# Mutating a minibinder against acylphosphatase

Our target was acylphosphatase from Bacillales: MIHQHLVVHGKVQGVGFRAYTARQAANLNIRGWVRNHPEGTVEINAAGSAEAMEAFVRAVKKGPPGSRVDLVEITSLDVPLTDQTFTIRR

We started from this minibinder: SFSRRMPRKPLSNLRLLYQRDGLDVTIYIFREDGRLAIRLDDPDNRVAEASSRSEGAAVEATYRLRDGRTLTVRVDPDRGTLEIEHR

This is the structural model for those sequences.
Amino acid sequence: MIHQHLVVHGKVQGVGFRAYTARQAANLNIRGWVRNHPEGTVEINAAGSAEAMEAFVRAVKKGPPGSRVDLVEITSLDVPLTDQTFTIRR
Amino acid sequence: SFSRRMPRKPLSNLRLLYQRDGLDVTIYIFREDGRLAIRLDDPDNRVAEASSRSEGAAVEATYRLRDGRTLTVRVDPDRGTLEIEHR
């Protein structure tokens, strides 16, 4: 089980990024959350199997139509994620 | 450029997926023997030269690209900053 924190930079707010992320997480059985950050980034807290997390990161790097993903920062975390689903936070 | 406040200390493994202006590279920031280090995974062989230097706890890597541009990655754990620039 892999727990990672992602910060996504680019044209990523106002383009359906959070909904796209939640759909990808649901399809891959990823738990956690996604939110827009006041500084214009998208912040993601995600946990899943190593294989599912790799696929999830690839999907985030691509982004939804209309987005432009310039940089994804990924930090691995040791603390277990207790979320049972994947949600959009405000 | 991208600037980000890091938590108290940088984590041991930070991975940056950078895709701008025709680049598609992965940058790893990690500790090796207690010191920050930067490694770049360059599958398209876009980098001609690489160098790095340290100042205190901070590290800066400079990558000269084959197209004449320069990519600079600077991580300063004491200031909590990560900066990536190209020109």

Every structure and binding outcome you will meet here was computed, and none was measured.

## Methionine 6 to isoleucine

The first mutation was methionine 6 to isoleucine, on binder strand 1, where methionine made no consistent target contact. For this variant, the predicted strength of binding persisted, and the starting design remained the current lead. Ile6 found no lasting partner either, which probably explains why.

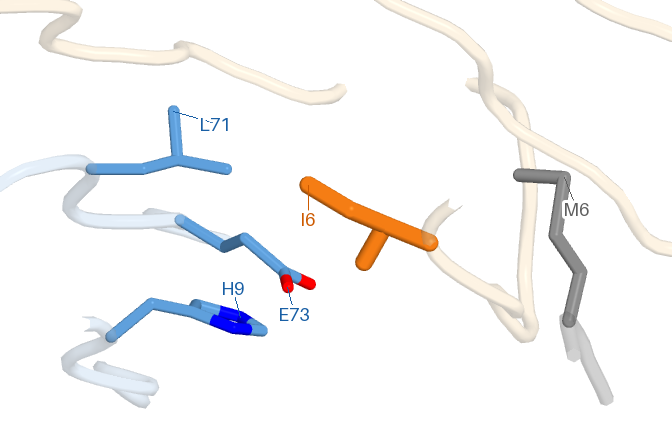
Methionine 6 (gray, overlaid on the new pose) to isoleucine (orange), with target His9, Leu71 and Glu73 (blue). In every panel, a dashed line is a polar contact in that particular model; a bond that most other predictions lack is treated as absent in the text.

## Leucine 65 to alanine

Next came leucine 65 to alanine, on strand 6, away from the target. My guess, going by the prediction, is that it strengthened binding, and it became the current lead. Ala65 did not engage the target, but binder Asn13 gained a backbone hydrogen bond with target Ser76. The contacts did not reveal how.

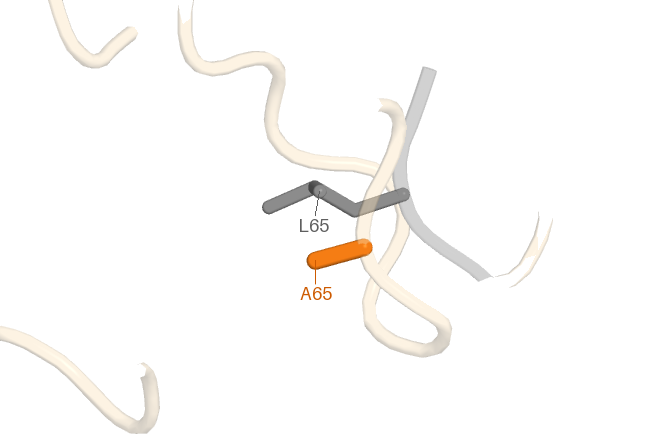
Leucine 65 to alanine, with no target residue close enough to draw.

## Leucine 16 to histidine

On strand 2, leucine 16 to histidine replaced a side chain resting against target Glu73. In this variant, the modelled interaction was greatly weakened, and the mutation was dropped. His16 touched both Leu71 and Glu73 of the target, so contact alone was not enough. Partly burying a polar ring may have been costly.

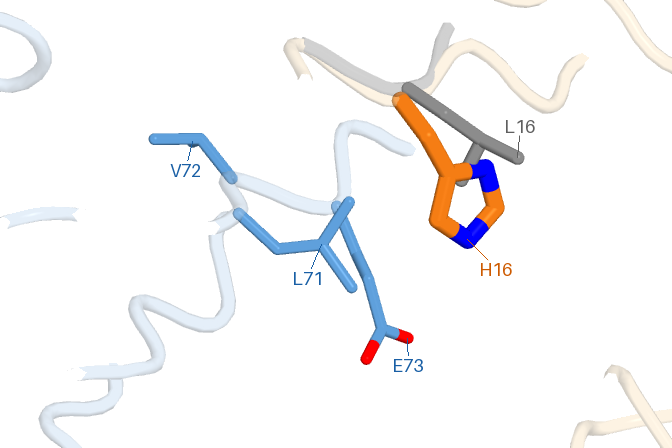
Leucine 16 to histidine, with target Leu71, Val72 and Glu73.

## Arginine 5 to lysine, arginine 15 to glutamine

Arginine 5 to lysine came with arginine 15 to glutamine. Binder Arg5 had no regular partner, while Arg15 formed a salt bridge with target Glu54 and met target Ile74 through both side chain and backbone. The computed strength of binding held, and neither mutation was kept. Lys5 stayed unengaged, and Gln15 retained only the backbone hydrogen bond, suggesting that the arginine's side-chain contacts were dispensable.

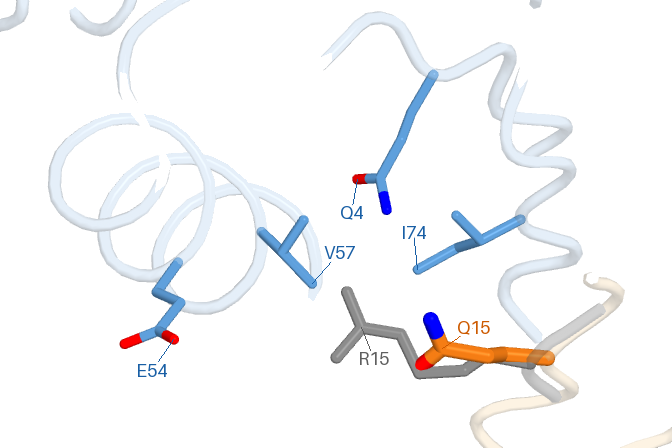
Arginine 15 to glutamine, with target Gln4, Glu54, Val57 and Ile74.

## Tyrosine 18 to arginine, aspartate 24 to glutamate

Then we had tyrosine 18 to arginine and aspartate 24 to glutamate. The tyrosine lay against target Leu71, and the aspartate, on strand 3, formed a salt bridge with target Lys61. My reading of the prediction is that binding weakened sharply, and both were discarded. The binder could not be placed reliably. Putting charge beside a leucine or lengthening the acid could each have been responsible.

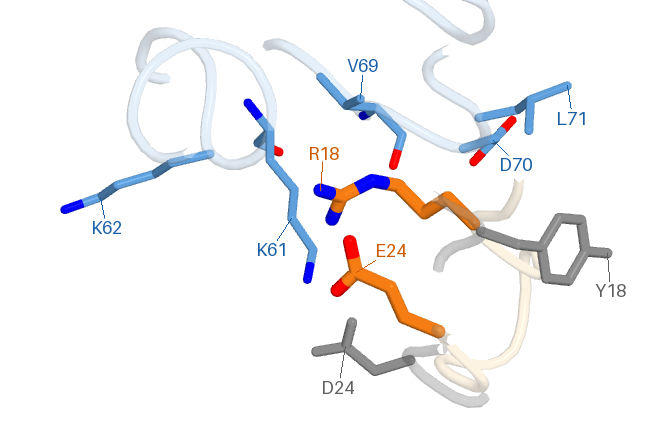
Tyrosine 18 to arginine and aspartate 24 to glutamate, overlaid on the earlier pose, with target Lys61, Asp70 and Leu71.

## Leucine 17 to asparagine, histidine 86 to glutamine

Leucine 17 to asparagine was paired with histidine 86 to glutamine. Binder Leu17 nestled among target Lys61, Val72 and Ile74, while binder His86 sat outside the interface. The predicted interaction was weakened, so the current lead stood. Asn17 kept the Lys61 contact and a backbone hydrogen bond to Val72, and binder Leu16 picked up target Leu71. Packing against Val72 and Ile74 vanished, a plausible cause, though this pair could not isolate it.

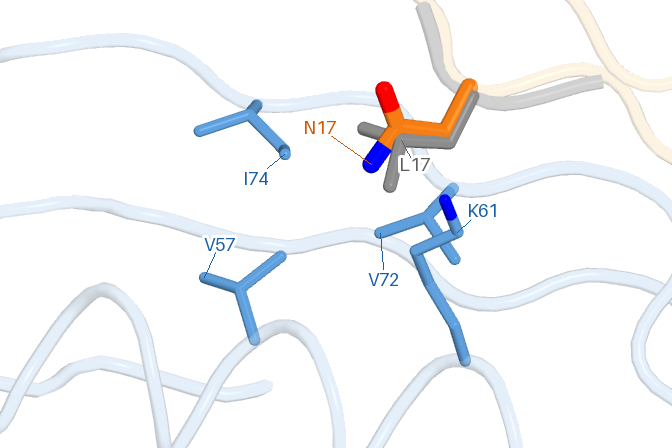
Leucine 17 to asparagine, with target Val57, Lys61, Val72 and Ile74.

## Methionine 6 to isoleucine, threonine 62 to valine

Methionine 6 to isoleucine returned, alongside threonine 62 to valine on strand 6. The methionine now grazed target Glu73, and the threonine had no target partner. For this variant, the expected strength of binding grew, and both mutations entered the current lead.

Ile6 settled against Glu73, binder Phe2 reached target Asp70, and binder Leu16 reached target Leu71. Val62 stayed off the interface, although valine generally suits strands. Since Ile6 alone had been neutral in the starting design, I could not assign the credit.

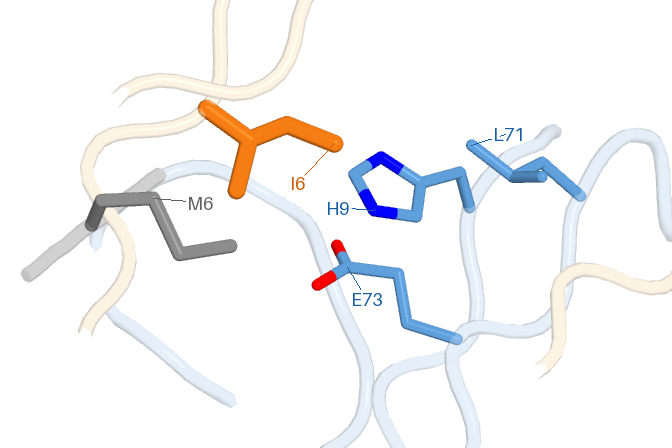
Methionine 6, overlaid on the new pose, to isoleucine, with target His9, Leu71 and Glu73.

## Leucine 14 to threonine, glutamine 19 to tyrosine

Back on strand 2 came leucine 14 to threonine and glutamine 19 to tyrosine. The leucine skimmed target Glu73, Ile74 and Thr75. The glutamine fitted against target Lys61, Val69 and Asp70, hydrogen-bonding to the backbone of each. My guess from the modelling is that the pair weakened binding, and it was left behind.

Thr14 gained a hydrogen bond to Thr75, but Tyr19 kept only the Lys61 packing and its backbone bond to Asp70. The bulky ring probably could not replace the amide's hydrogen bonds.

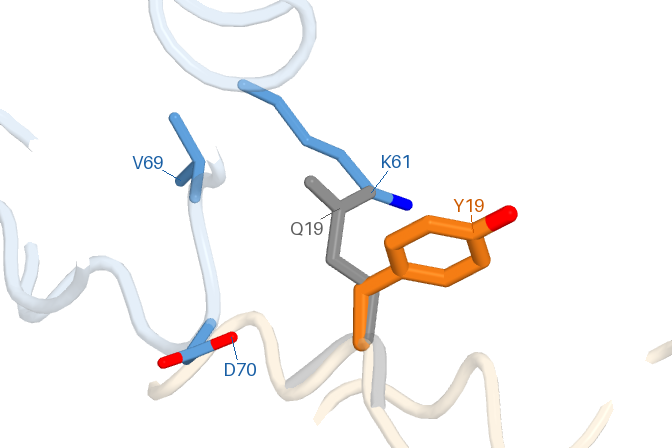
Glutamine 19 to tyrosine, with target Lys61, Val69 and Asp70.

## Arginine 8 to histidine, leucine 16 to methionine

Arginine 8 to histidine, in a loop, accompanied leucine 16 to methionine. The arginine made a salt bridge with target Glu73 and a hydrogen bond to Thr75; the leucine touched target Leu71 and Glu73. The computed interaction was preserved, and the current lead was unchanged.

His8 only brushed those partners, Met16 kept Leu71, and binder Leu17 gained contact with target Lys61. Apparently the salt bridge was expendable, and methionine was hydrophobic enough for position 16.

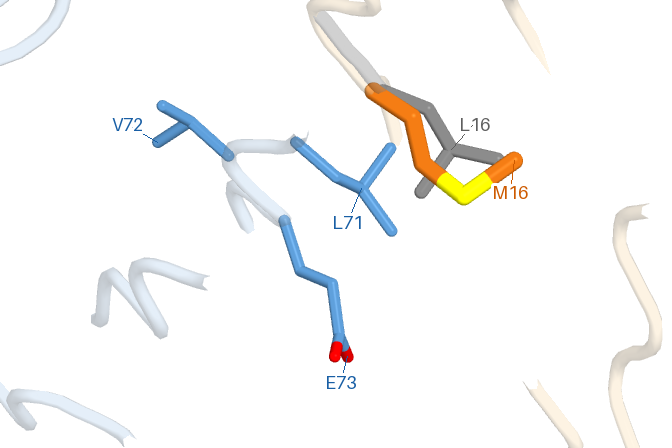
Leucine 16 to methionine, with target Leu71, Val72 and Glu73.

## Lysine 9 to glutamate, arginine 39 to serine

Lysine 9 to glutamate, in a loop, and arginine 39 to serine, on strand 4, changed residues without persistent target contacts. The predicted strength of binding rose, making this variant the current lead. Neither new residue engaged the target, though binder Pro10 now leaned on target Thr75. A loop shift or reduced positive charge might have helped, but the contacts left the cause open.

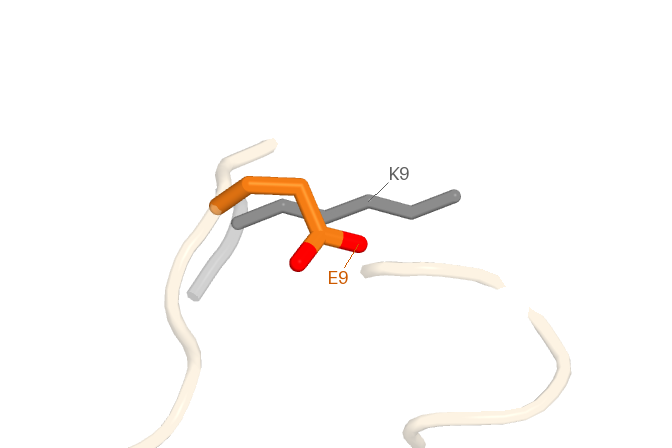
Lysine 9 to glutamate, with no target residue close enough to draw.

## Leucine 17 to asparagine

Here leucine 17 to asparagine appeared alone, replacing the side chain lodged against target Lys61, Val72 and Ile74. I take the prediction to mean that binding weakened greatly, and the mutation was rejected. Asn17 again kept its backbone bond but lost the Val72 and Ile74 packing, while contacts on binder strand 1 rearranged. This hydrophobic patch seemed to need a nonpolar partner.

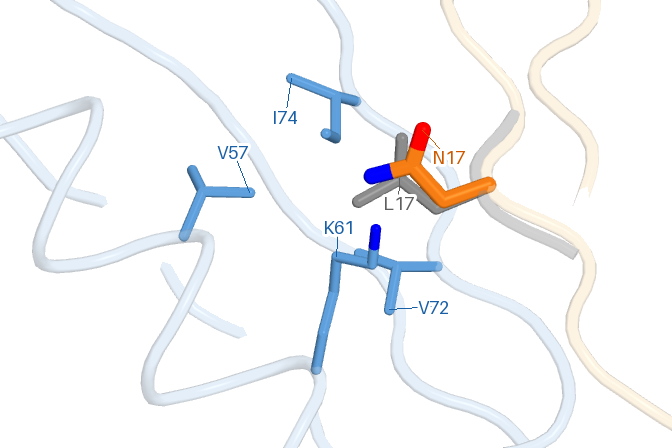
Leucine 17 to asparagine, with target Val57, Lys61, Val72 and Ile74.

## Leucine 16 to arginine, glutamine 19 to alanine

Leucine 16 to arginine arrived with glutamine 19 to alanine. The leucine covered target Leu71 and Glu73, and the glutamine's side chain bonded to the target backbone at Lys61 and Val69. In this variant, the modelled interaction was severely weakened, and neither mutation survived. No trustworthy arrangement of the complex emerged. I suspect both the added charge and the missing amide.

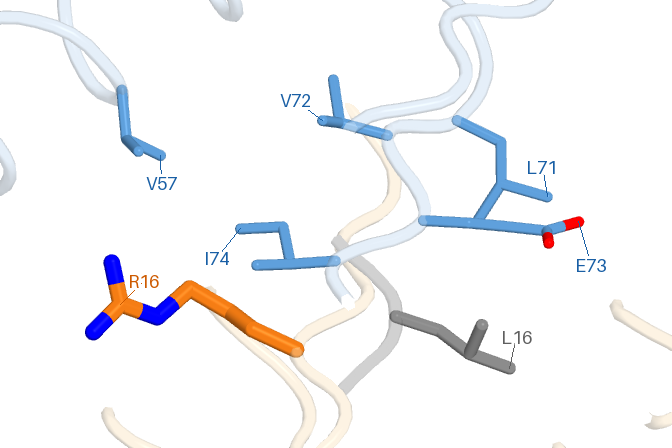
Leucine 16 to arginine, with target Val57, Leu71, Val72, Glu73 and Ile74.

## Proline 10 to arginine, leucine 82 to methionine

Next were proline 10 to arginine, in the loop, and leucine 82 to methionine, on strand 8. The proline rested on target Thr75, and the leucine just reached target Glu73. The expected strength of binding shrank, so the current lead stayed.

Arg10 hydrogen-bonded to target His5 and touched Thr75 and Leu77, while Met82 met Glu73. However, binder Ile6 lost its contacts as strand 1 changed partners. Losing proline's rigidity perhaps outweighed the additions.

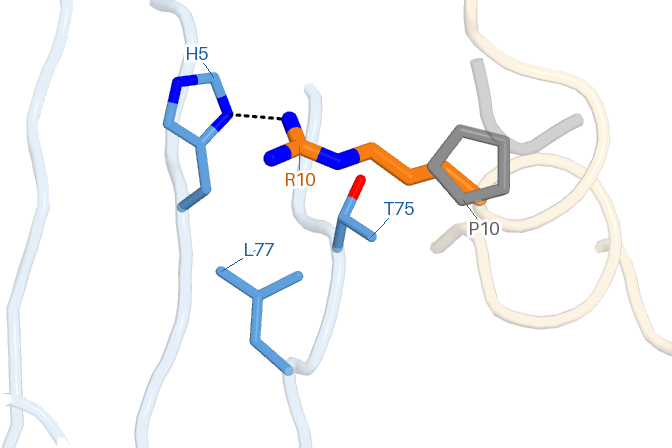
Proline 10 to arginine, with target His5, Thr75 and Leu77.

## Leucine 14 to arginine, arginine 15 to phenylalanine

Leucine 14 to arginine and arginine 15 to phenylalanine altered neighbors touching target Glu73 and Ile74, respectively. My guess, from the computation, is that they weakened binding substantially, and both were dropped.

Phe15 preserved the Ile74 contacts, whereas Arg14 traded Glu73 for a hydrogen bond to target Thr75. Binder Arg8 lost its bonds to both, and binder Ile6 lost target His9. Arg14 may have disturbed the nearby loop, though either mutation could have contributed.

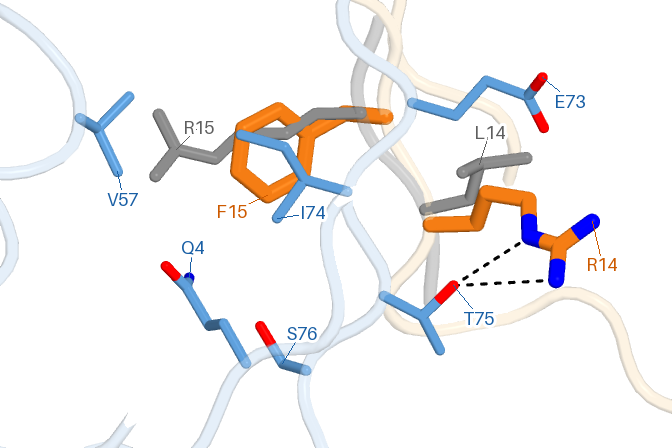
Leucine 14 to arginine and arginine 15 to phenylalanine, with target Glu73, Ile74 and Thr75.

## Aspartate 24 to threonine

Aspartate 24 to threonine changed the salt-bridge partner of target Lys61. The predicted interaction was greatly weakened, and the aspartate stayed. Thr24 still touched and hydrogen-bonded to Lys61, and contacts shifted elsewhere, with binder Ile6 losing its partners. A neutral hydroxyl was probably a poor substitute for a negative charge.

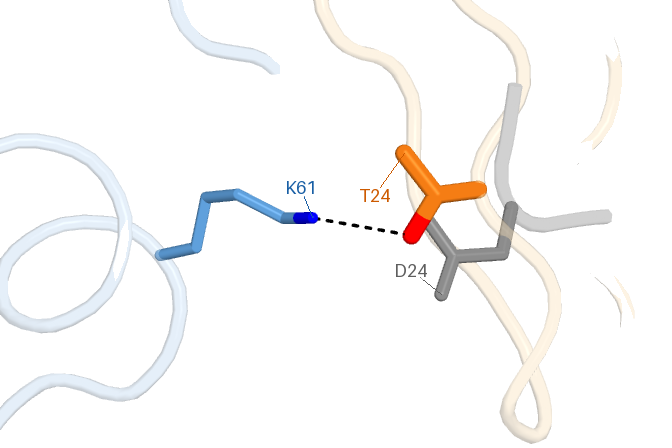
Aspartate 24 to threonine, with target Lys61.

## Leucine 16 to arginine

Leucine 16 to arginine was also tried alone, at the position spanning target Leu71 and Glu73. For this variant, the computed strength of binding fell steeply, and the leucine was retained. No dependable pose was found. You might have expected arginine to pair with Glu73 but, as with histidine, the need for nonpolar packing apparently prevailed.

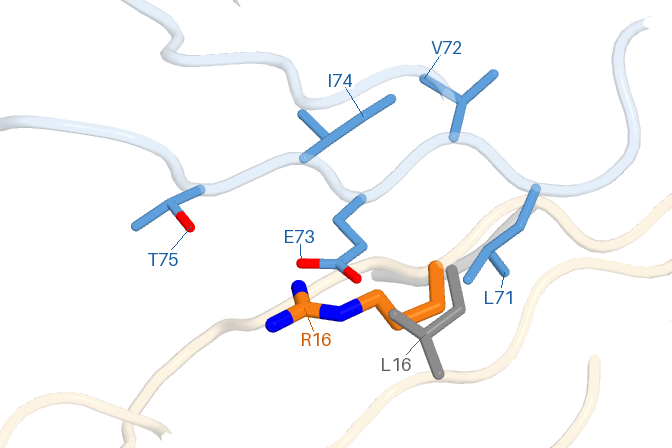
Leucine 16 to arginine, with target Leu71 through Thr75.

## Leucine 14 to isoleucine, arginine 20 to leucine

Leucine 14 to isoleucine came with arginine 20 to leucine. Binder Leu14 touched target Glu73, and binder Arg20 formed a salt bridge with target Asp70, near the target's like-charged Arg68. My reading is that predicted binding weakened greatly, and the current lead stood.

Leu20 still touched Asp70, Ile14 only grazed target Ile74 and Thr75, and binder Phe2 and Ile6 lost contacts. The missing salt bridge or altered packing may have outweighed any relief from repulsion.

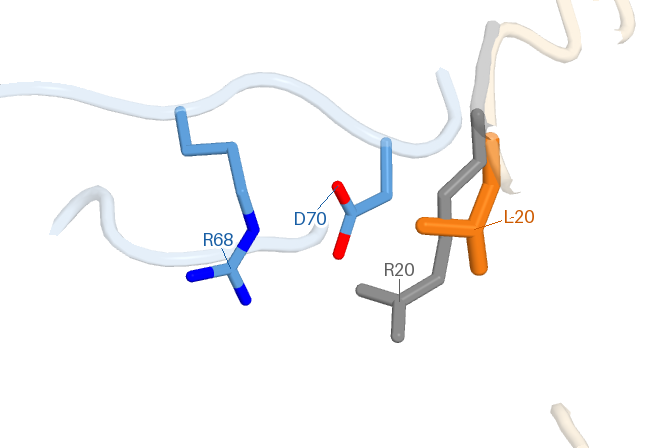
Arginine 20 to leucine, with target Arg68 and Asp70.

## What this target wanted

The best design overall had this sequence: SFSRRIPREPLSNLRLLYQRDGLDVTIYIFREDGRLAISLDDPDNRVAEASSRSEGAAVEAVYRARDGRTLTVRVDPDRGTLEIEHR

It carried methionine 6 to isoleucine, lysine 9 to glutamate, arginine 39 to serine, threonine 62 to valine and leucine 65 to alanine. Its interface was confidently modelled, and its predicted binding far exceeded the starting design's. Notice that none of these positions had consistently touched the target at the outset.

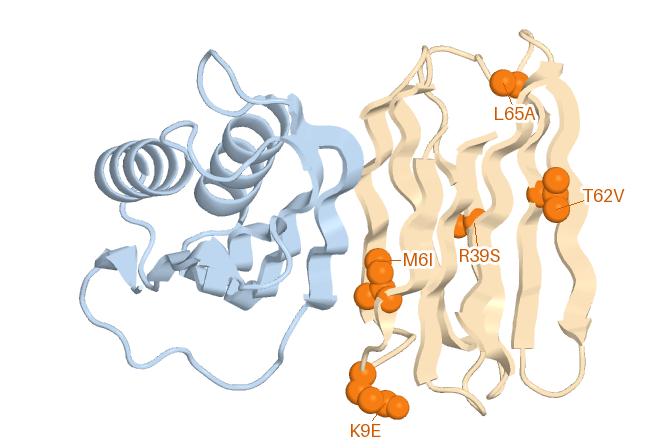
The final complex, with the target pale blue, the binder pale orange and mutated side chains as orange spheres.

The predictions favored a binder whose strand 2 paired with a target strand, through backbone bonds from binder positions 13, 15, 17 and 19 to target Ser76, Ile74, Val72 and Asp70. The clearest preferences were leucine at 17 against target Val72 and Ile74, leucine or perhaps methionine at 16 against target Leu71, and aspartate at 24 opposite target Lys61.

Paired mutations more tentatively supported keeping binder Pro10, Leu14 and Tyr18 for packing, Gln19 for hydrogen bonds and Arg20 for its charge, while the salt bridges from binder Arg8 and Arg15 looked optional. Above all, the predictions favored avoiding polar or charged side chains at 16 and 17, and avoiding loss of the negative charge at 24.